# Design review: a nanobody against an ANTAR domain-containing protein

The target was an ANTAR domain-containing protein from Alphaproteobacteria.

Target sequence: MTRMVTEKALELLTQSVSDIVGSETQIADALLCAVHSGKQTDMAWARMSFDQLESGVRRKVHGRALALAESNTVH

Starting nanobody, numbered sequentially along the chain: QLQLVESGGGLVQAGGSMRLSCAASRNILLYHMGWHRQAPGKQRELVAKIFSGSTSYADSVKGRFTISRDNTKNTVYLQMNSLKVEDTAVYYCAARPTRNSPPYWGQGTQVTVSS

In silico complex, binder last:
């Protein structure tokens, strides 16, 4: 899942980054661009921006995304 | 395209309360949602915005207005309390794909506050 992201997974990641890092940040904007455009170049840029996050932050983001996915599945 | 339909406007006396709704034609989870208003002869101004649990308000409405949303109904709300004559305007719902994108607009709903 590190390079390939399904539409749902990208949406969960985008929400998780917004929750953990902040909704009015460059990384949140990059992910929103990728989600809405679907363009490979936007996805690549968002991936590069995400990889620059501190590893503890990335771990929290992944944990948040898992929590959101489990909550959506219960529905 | 994303379509937005506002409702809930009308006539209310000063000091009263009103709740506006904005129904979206698709999932709004990853849109920056907002309410704007435009009084006669004035420019449209941001009233409130919401994204990912984060909210922001114009100084003129802080403490009186609350923006919220229900993602399961694809609906955004504006709860307006302690209404003033100065709040009289057409209220528009806005949805932005990114923070700085041009918004999709609703048709607007009239709110009239009488003294």
């Amino acid at each position: 899942m590190t390079r390939m992201v399904t539409e749902k997974a990208l949406e969960l990641l985008t929400q998780s980054v917004s929750d953990i890092v902040g909704s009015e940040t460059q990384i949140a904007d990059a992910l929103l661009c990728a989600v809405h455009s679907g363009k490979q170049t936007d996805m690549a840029w968002a991936r590069m921006s995400f990889d620059q996050l501190e590893s503890g932050v990335r771990r929290k983001v992944h944990g948040r995304a898992l929590a959101l996915a489990e909550s959506n599945t219960v529905h | 395209q994303l379509q937005l339909v506002e409702s809930g406007g009308g006539l209310v006396q000063a000091g009263g309360s009103m709740r506006l709704s904005c129904a979206a034609s698709r999932n709004i989870l990853l849109y920056h949602m907002g309410w704007h208003r435009q009084a006669p002869g004035k420019q449209r101004e941001l009233v409130a915005k919401i994204f990912s649990g984060s909210t922001s308000y114009a100084d003129s409405v802080k403490g009186r207005f609350t923006i919220s949303r229900d993602n399961t109904k694809n609906t955004v709300y504006l709860q307006m309390n302690s209404l003033k004559v100065e709040d009289t305007a057409v209220y528009y719902c806005a949805a932005r794909p990114t923070r700085n994108s041009p918004p999709y607009w609703g048709q607007g709903t009239q709110v009239t506050v009488s003294s």

All structures and binding effects were computed, and none was checked by experiment.

## 1. Ser52→His + Thr98→Ser

In the starting binder, Ser52 in CDR2 hydrogen-bonded to target Asp19, and Thr98 in CDR3 rested against target Leu32 and Cys33. The predicted binding verdict on the pair was unfavorable. No reliable pose emerged, so the cost could not be assigned to the bulkier histidine or to losing threonine's methyl group.

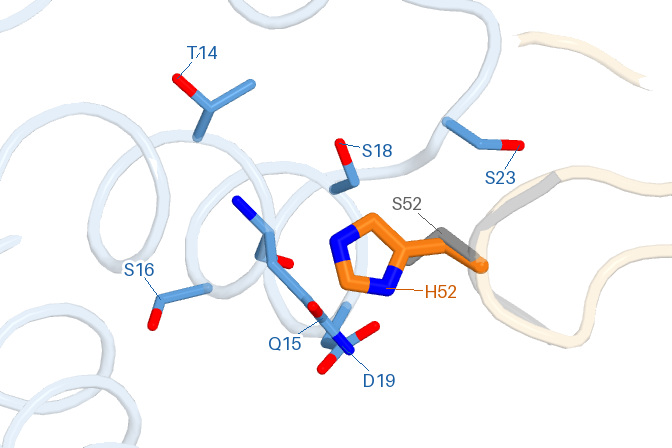
Ser52→His overlaid on the parent's pose near target Gln15, Ser18 and Asp19, with the old side chain gray, the new one orange and target residues blue. Here and below, any dashes link polar atoms that lie close in one sampled model; only those that persist from model to model count as bonds in the text.

## 2. Leu30→Phe + Lys49→Asn

Binder Leu30 in CDR1 nestled among target Glu11, Thr14, Gln15, Leu32 and Val35, while Lys49 in CDR2 formed a salt bridge with target Glu24. The substitutions reduced predicted affinity. The binder could not be placed confidently; crowding by the ring and loss of the charge pair were both plausible causes.

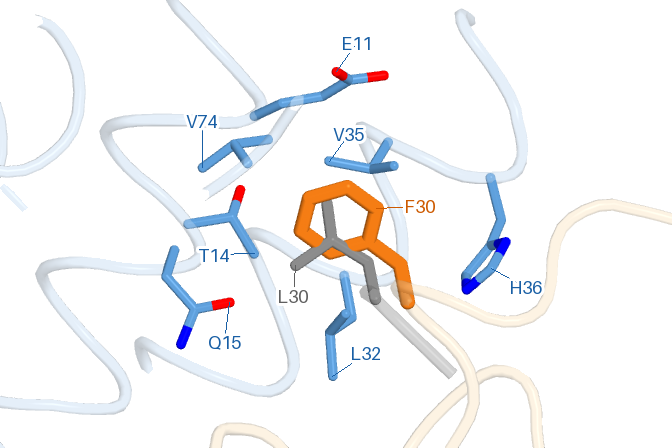
Leu30→Phe among target Glu11, Thr14, Gln15, Leu32, Val35 and His36.

## 3. Phe51→Leu + Arg99→Tyr

Phe51 in CDR2 touched target Ser18, Ser23 and Leu32. Arg99 in CDR3 formed a salt bridge with target Asp29 and a hydrogen bond to the backbone of target Glu24. Engineered into the parent, the changes tightened modeled binding, and both were carried forward.

Leu51 kept only target Ser23, while Tyr99 lay against target Glu24 and bonded through its backbone to target Asp29. Binder Thr98 and Asn100 also gained contacts with that aspartate, and binder His32 reached target Ser23, although binder Leu30 lost target Leu32. Better seating of CDR3 may have outweighed the lost salt bridge, but neither change could be credited alone.

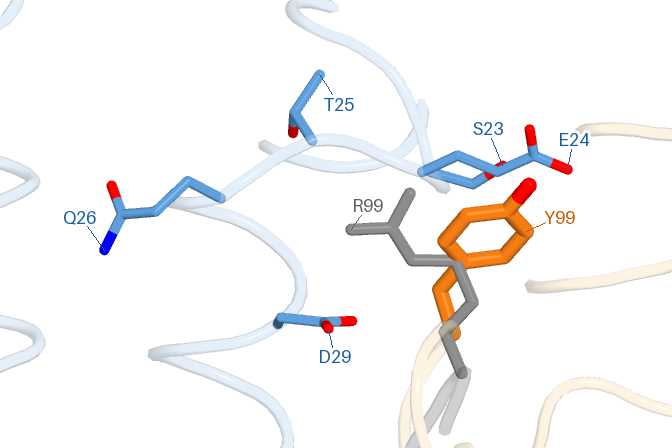
Arg99→Tyr beside target Glu24, Thr25 and Asp29.

## 4. Tyr31→Leu + Asn100→Asp

Tyr31 in CDR1 leaned on target His36, and Asn100 in CDR3 hydrogen-bonded to target Asp29 through backbone and side chain. This pair amounted to a large downgrade in predicted binding. No dependable pose was found. Placing a carboxylate beside target Asp29 probably caused repulsion, and removing the aromatic ring may have added to the cost.

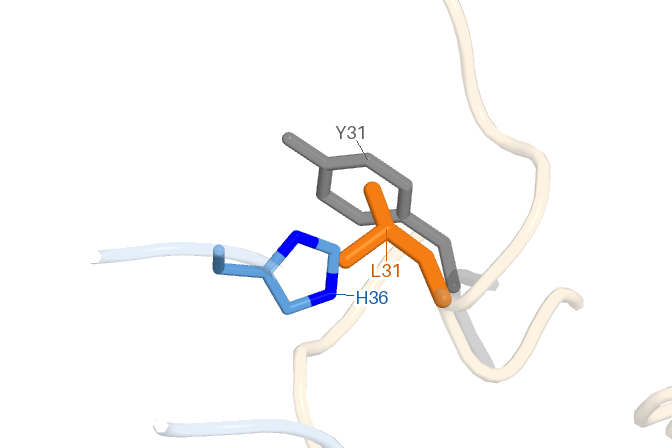
Tyr31→Leu overlaid on the parent's pose beside target His36.

## 5. His32→Lys + Tyr99→Val

His32 in CDR1 contacted target Ser23, while binder Tyr99 engaged target Glu24 and Asp29. This form of the binder was predicted to grip far less tightly. Its placement was uncertain, leaving open whether the flexible lysine fitted poorly or the branched valine disturbed CDR3.

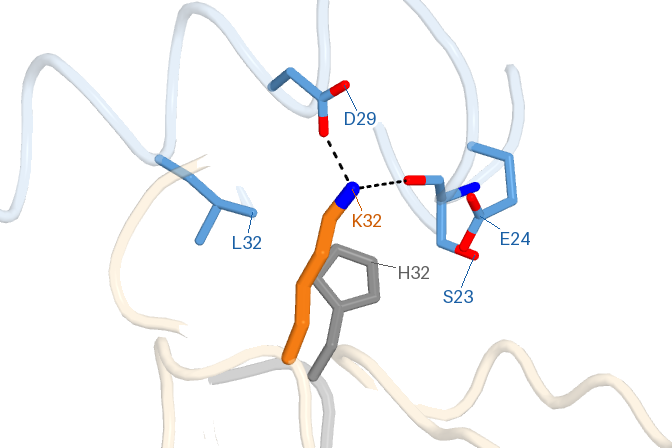
His32→Lys near target Ser23, Glu24, Asp29 and Leu32.

## 6. Pro97→Val + Tyr99→Arg

Pro97 in CDR3 sat against target His36 and made a backbone hydrogen bond to it; binder Tyr99 lay along target Glu24. For these changes, the computed verdict on binding was unfavorable.

Val97 touched target Leu32 and His36 without that bond, and Arg99 recovered its salt bridge to target Asp29. However, binder Thr98 lost target Leu32 and Cys33, and binder Asn100 lost its backbone bond to target Asp29. The restored charge pair apparently could not compensate for a less well seated loop.

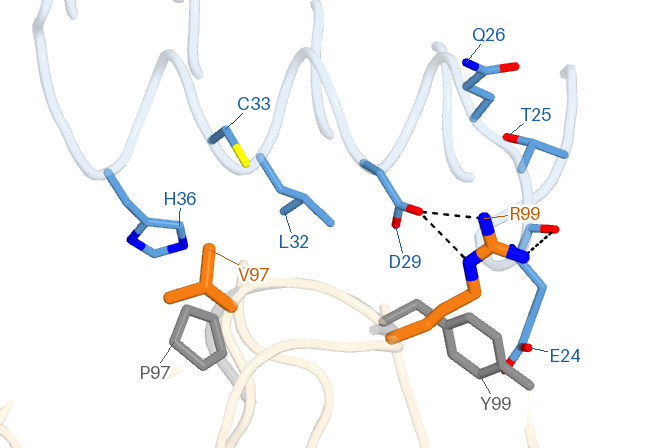
Pro97→Val + Tyr99→Arg with target Glu24, Asp29, Leu32 and His36.

## 7. Ser52→Arg

In the parent, binder Ser52 touched target Gln15 and hydrogen-bonded to target Asp19. The substitution sharply reduced predicted affinity. No trustworthy pose remained. Although arginine could in principle pair with the aspartate, its long, charged side chain apparently did not suit this site.

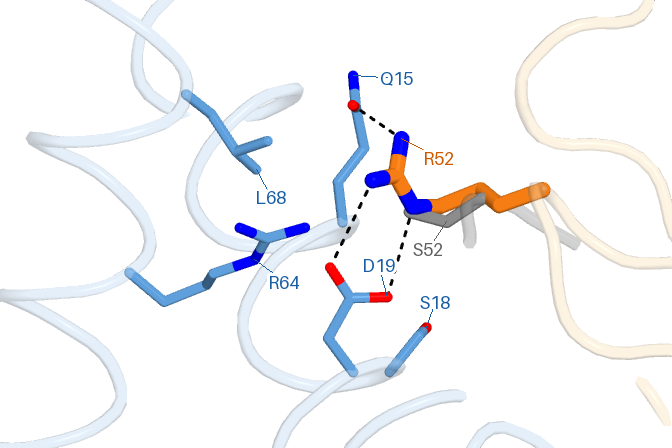
Ser52→Arg near target Gln15, Asp19, Arg64 and Leu68.

## 8. Ser52→Asn + Thr98→Val

Binder Ser52 bonded to target Asp19, and binder Thr98 fitted against target Asp29, Leu32 and Cys33. Introduced into the parent, the changes greatly loosened modeled binding. The pose was too uncertain to show why. Valine preserved threonine's shape but lacked its hydroxyl, while asparagine altered hydrogen-bonding geometry, and either could have mattered.

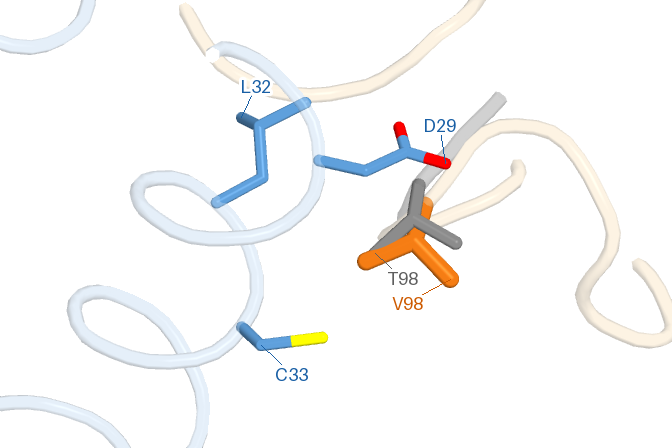
Thr98→Val beside target Asp29, Leu32 and Cys33.

## 9. Ser52→Leu + Tyr99→Arg

Binder Ser52 met target Gln15 and Asp19, and binder Tyr99 met target Glu24 and Asp29. The combination was a severe downgrade to expected binding, with no credible pose. Arg99 had allowed a defined complex in other backgrounds, which cast suspicion on Leu52 without isolating it.

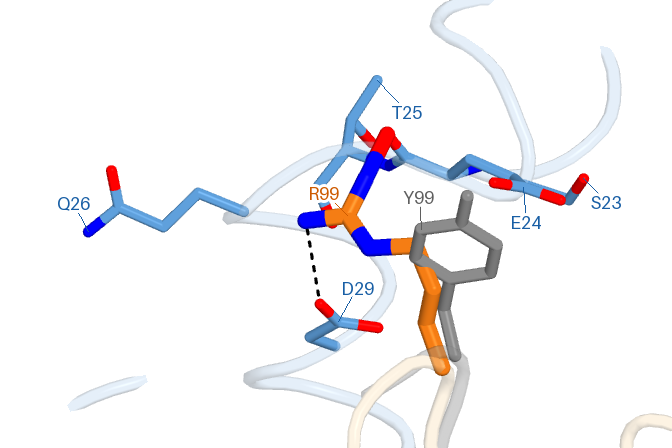
Tyr99→Arg near target Glu24, Thr25 and Asp29.

## 10. Leu29→Arg + Ser52→Phe

Leu29 in CDR1 only grazed target Glu11 and Gln15, while binder Ser52 held its hydrogen bond to target Asp19. The resulting binder was predicted to grip more tightly and became the parent.

Arg29 formed a salt bridge with target Glu11 and a hydrogen bond to target Gln15. Phe52 gave up serine's bond and spread across the target helix at Thr14, Gln15 and Ser18. Binder Leu30 exchanged target Thr14 for target Leu32. Both the complementary charge and the broad aromatic contact plausibly helped, though their shares were unresolved.

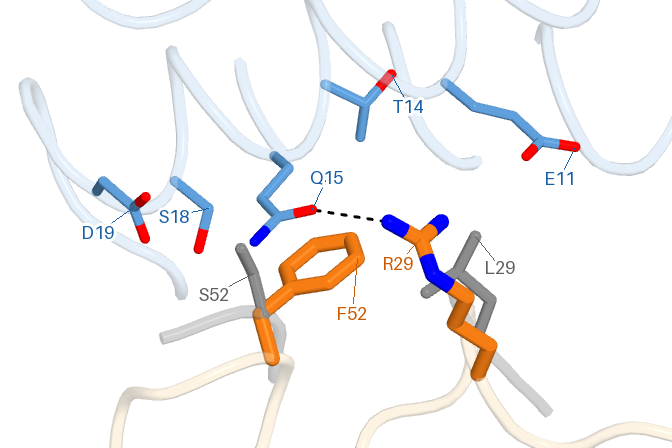
Leu29→Arg + Ser52→Phe with target Glu11, Thr14, Gln15, Ser18 and Asp19.

## 11. Gly53→Ser

Gly53 in CDR2 had no consistent contact with the target. The predicted binding verdict on this change was favorable, and it was kept. Ser53 only brushed target Asp19, but neighboring binder Ser54 gained a hydrogen bond to target Ser23. The benefit may have been indirect, with serine steadying the loop where glycine had left it flexible.

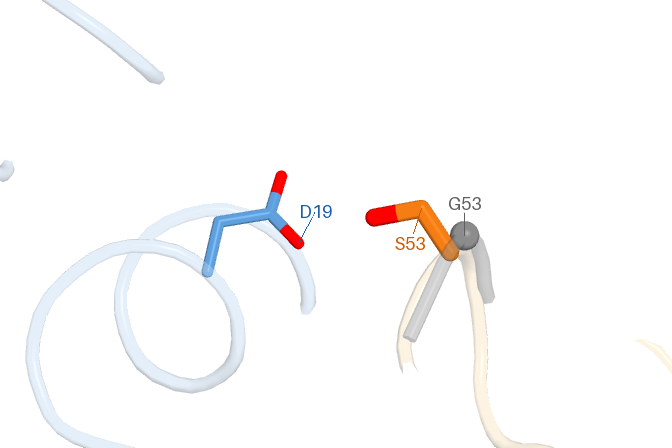
Gly53→Ser beside target Asp19.

## 12. Leu30→Arg + Tyr99→His

Binder Leu30 contacted target Glu11, Leu32 and Val35, with a backbone bond to target His36; binder Tyr99 rested on target Glu24. The substitutions lowered computed affinity substantially.

Arg30 formed salt bridges with target Glu7 and Glu11 and kept target Val35 and His36, but lost target Leu32. His99 retained tyrosine's contacts. The new charge pairs may have been poor compensation for leucine's hydrophobic fit, although a cost from histidine could not be excluded.

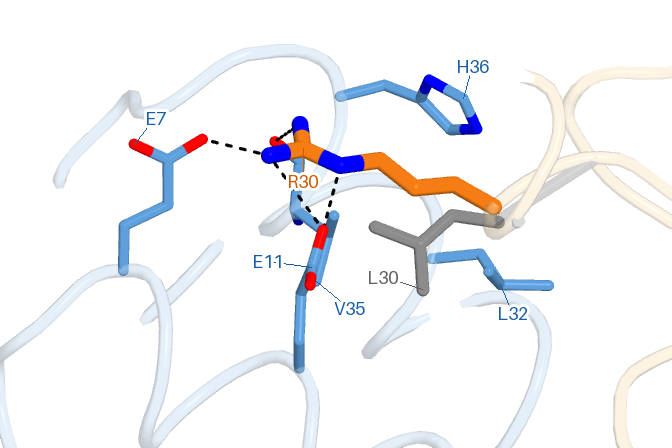
Leu30→Arg among target Glu7, Glu11, Leu32, Val35 and His36.

## 13. His32→Glu + Phe52→Ser

Binder His32 lightly touched target Ser23, Asp29 and Leu32, and binder Phe52 covered target Thr14, Gln15 and Ser18. Built into the parent, these changes loosened predicted binding drastically. No reliable complex resulted. Glutamate probably brought an unwelcome charge near target Asp29, while serine removed the aromatic surface facing the helix.

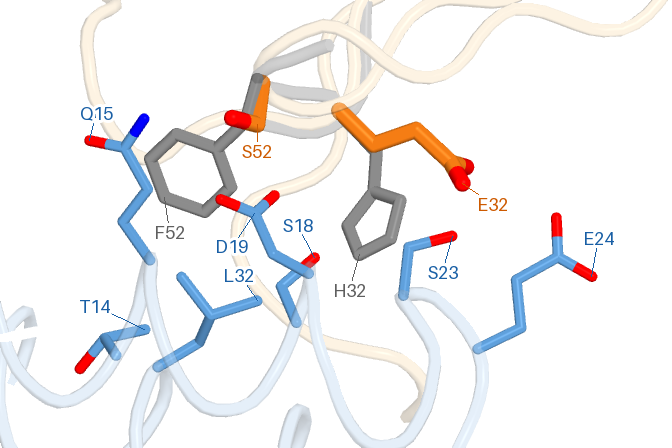
His32→Glu + Phe52→Ser overlaid on the parent's pose near target Gln15, Ser18, Ser23 and Leu32.

## 14. Arg29→Leu + Phe52→Leu

Binder Arg29 bonded to target Glu11 and Gln15, and binder Phe52 lay farther along the same helix. The double change represented a major downgrade to modeled binding.

Leu29 touched target Glu11 without a salt bridge, and Leu52 reached target Thr14 and Gln15 but not Ser18. Binder Ser53 gained a bond to target Gln15, while binder Ser54 lost its bond to target Ser23. The leucines seemed unable to replace the charge and the flat ring.

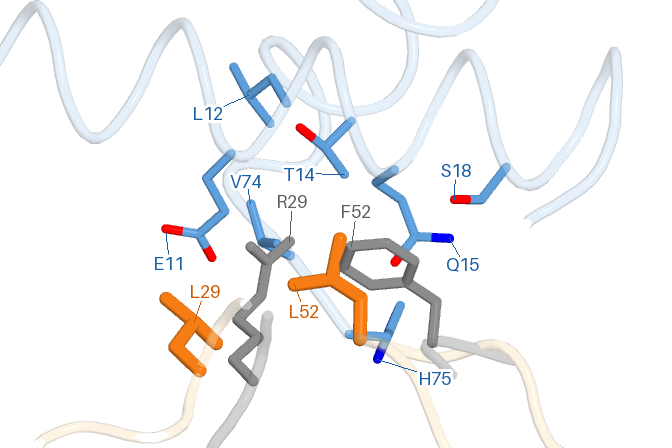
Arg29→Leu + Phe52→Leu with target Glu11, Thr14, Gln15 and Ser18.

## 15. Arg29→Asp + Thr98→Gly

Binder Arg29 paired with target Glu11, and binder Thr98 sat against target Asp29, Leu32 and Cys33. This variant was expected to hold the target much less tightly.

The new aspartate made no lasting contact, Gly98 merely skimmed target Asp29, and binder Asn100 lost its hydrogen bonds to that residue. Charge reversal beside target Glu11 and a looser CDR3 were both likely contributors.

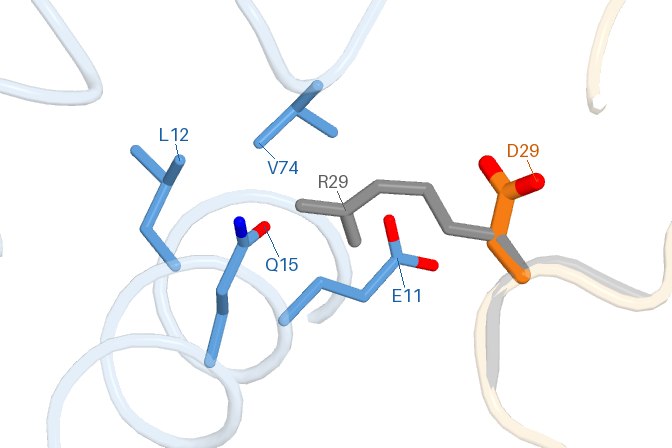
Binder Arg29→Asp near target Glu11, Leu12 and Gln15.

## 16. Arg29→Ser + Tyr99→Ser

Binder Arg29 engaged target Glu11 and Gln15, while binder Tyr99 engaged target Glu24 and Asp29. For this pair, the modeled binding verdict was unfavorable.

Ser29 had no stable partner, probably because it was too short. Ser99 kept tyrosine's contacts and added a hydrogen bond to target Asp29, but binder Asn100 lost its bonds there, suggesting that the serine displaced its neighbor.

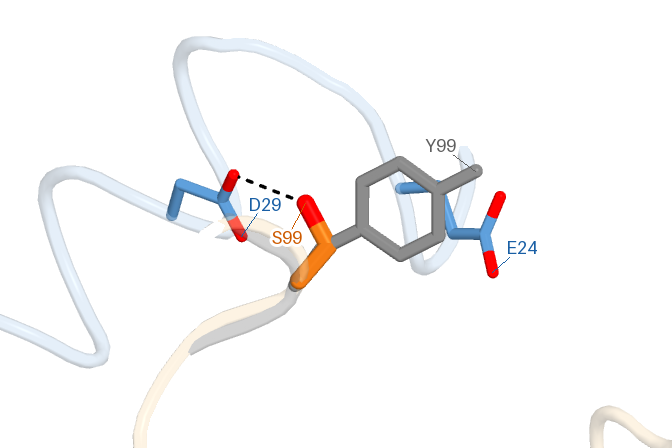
Tyr99→Ser beside target Glu24 and Asp29.

## 17. Thr98→His + Tyr99→Ser

Binder Thr98 touched target Asp29, Leu32 and Cys33, and binder Tyr99 lay against target Glu24. Together, the substitutions cut predicted affinity steeply.

His98 lost target Leu32, and Ser99 lost target Glu24. The serine again bonded to target Asp29 while binder Asn100 let go of it. Histidine may have fitted poorly in threonine's compact site, compounding that rearrangement.

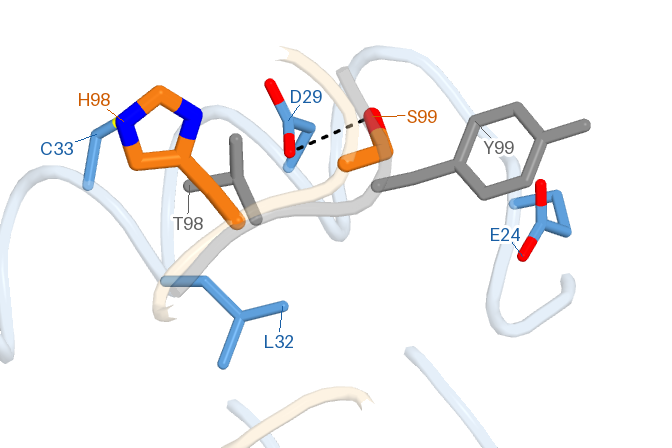
Thr98→His + Tyr99→Ser with target Glu24, Asp29, Leu32 and Cys33.

## 18. Ser53→Asp

Binder Ser53 made only glancing contact with target Asp19. Placed in the parent, the change loosened computed binding. Asp53 grazed target Gln15 instead, and binder Ser54 lost its bond to target Ser23, although binder Arg29 gained packing against target Glu11. Repulsion from target Asp19 may have shifted CDR2.

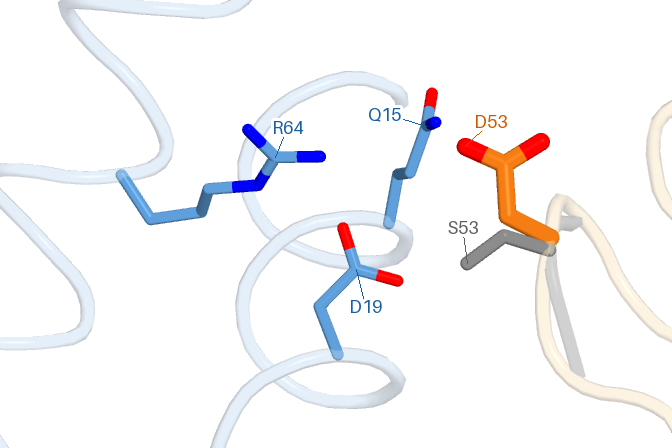
Ser53→Asp near target Gln15, Asp19 and Arg64.

## The best design and what the target favored

Variant 11 was the best overall, carrying Leu29→Arg + Phe51→Leu + Ser52→Phe + Gly53→Ser + Arg99→Tyr. Its predicted binding was far better than that of the starting nanobody, and its interface was modeled with moderate confidence.

Final sequence: QLQLVESGGGLVQAGGSMRLSCAASRNIRLYHMGWHRQAPGKQRELVAKILFSSTSYADSVKGRFTISRDNTKNTVYLQMNSLKVEDTAVYYCAARPTYNSPPYWGQGTQVTVSS

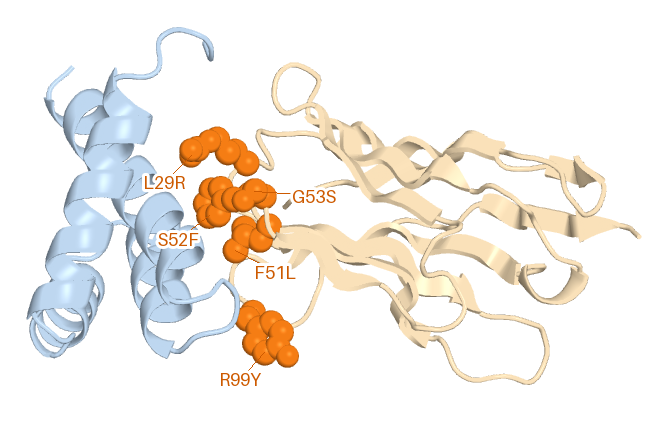
The final complex, with the target pale blue, the binder pale orange and side chains that differ from the start as orange spheres.

In CDR1, the predictions favored a long, positive Arg29 facing target Glu11 and Gln15, and an aliphatic Leu30 against target Leu32 and Val35. Binder Leu30, Tyr31 and Pro97 together held target His36.

In CDR2, they favored an aromatic Phe52 across the target helix and a small, neutral Ser53, the only gain traced to a single change. Binder Leu51 and Ser54 met target Ser23, and binder Lys49 supplied a positive charge for target Glu24. In CDR3, the preferred arrangement combined a rigid Pro97, a compact Thr98 against target Leu32 and Cys33, and Tyr99 and a neutral Asn100 hydrogen-bonded to target Asp29.

The predictions argued against acidic residues facing this acidic surface: every variant placing one at binder position 29, 32, 53 or 100 fared worse. Positive charge was no general remedy, since arginine at 52 was disfavored, as were variants that gained salt bridges at 30 or 99 while losing packing. Most changes came in pairs, so these preferences were better supported as combinations than as rules for single positions.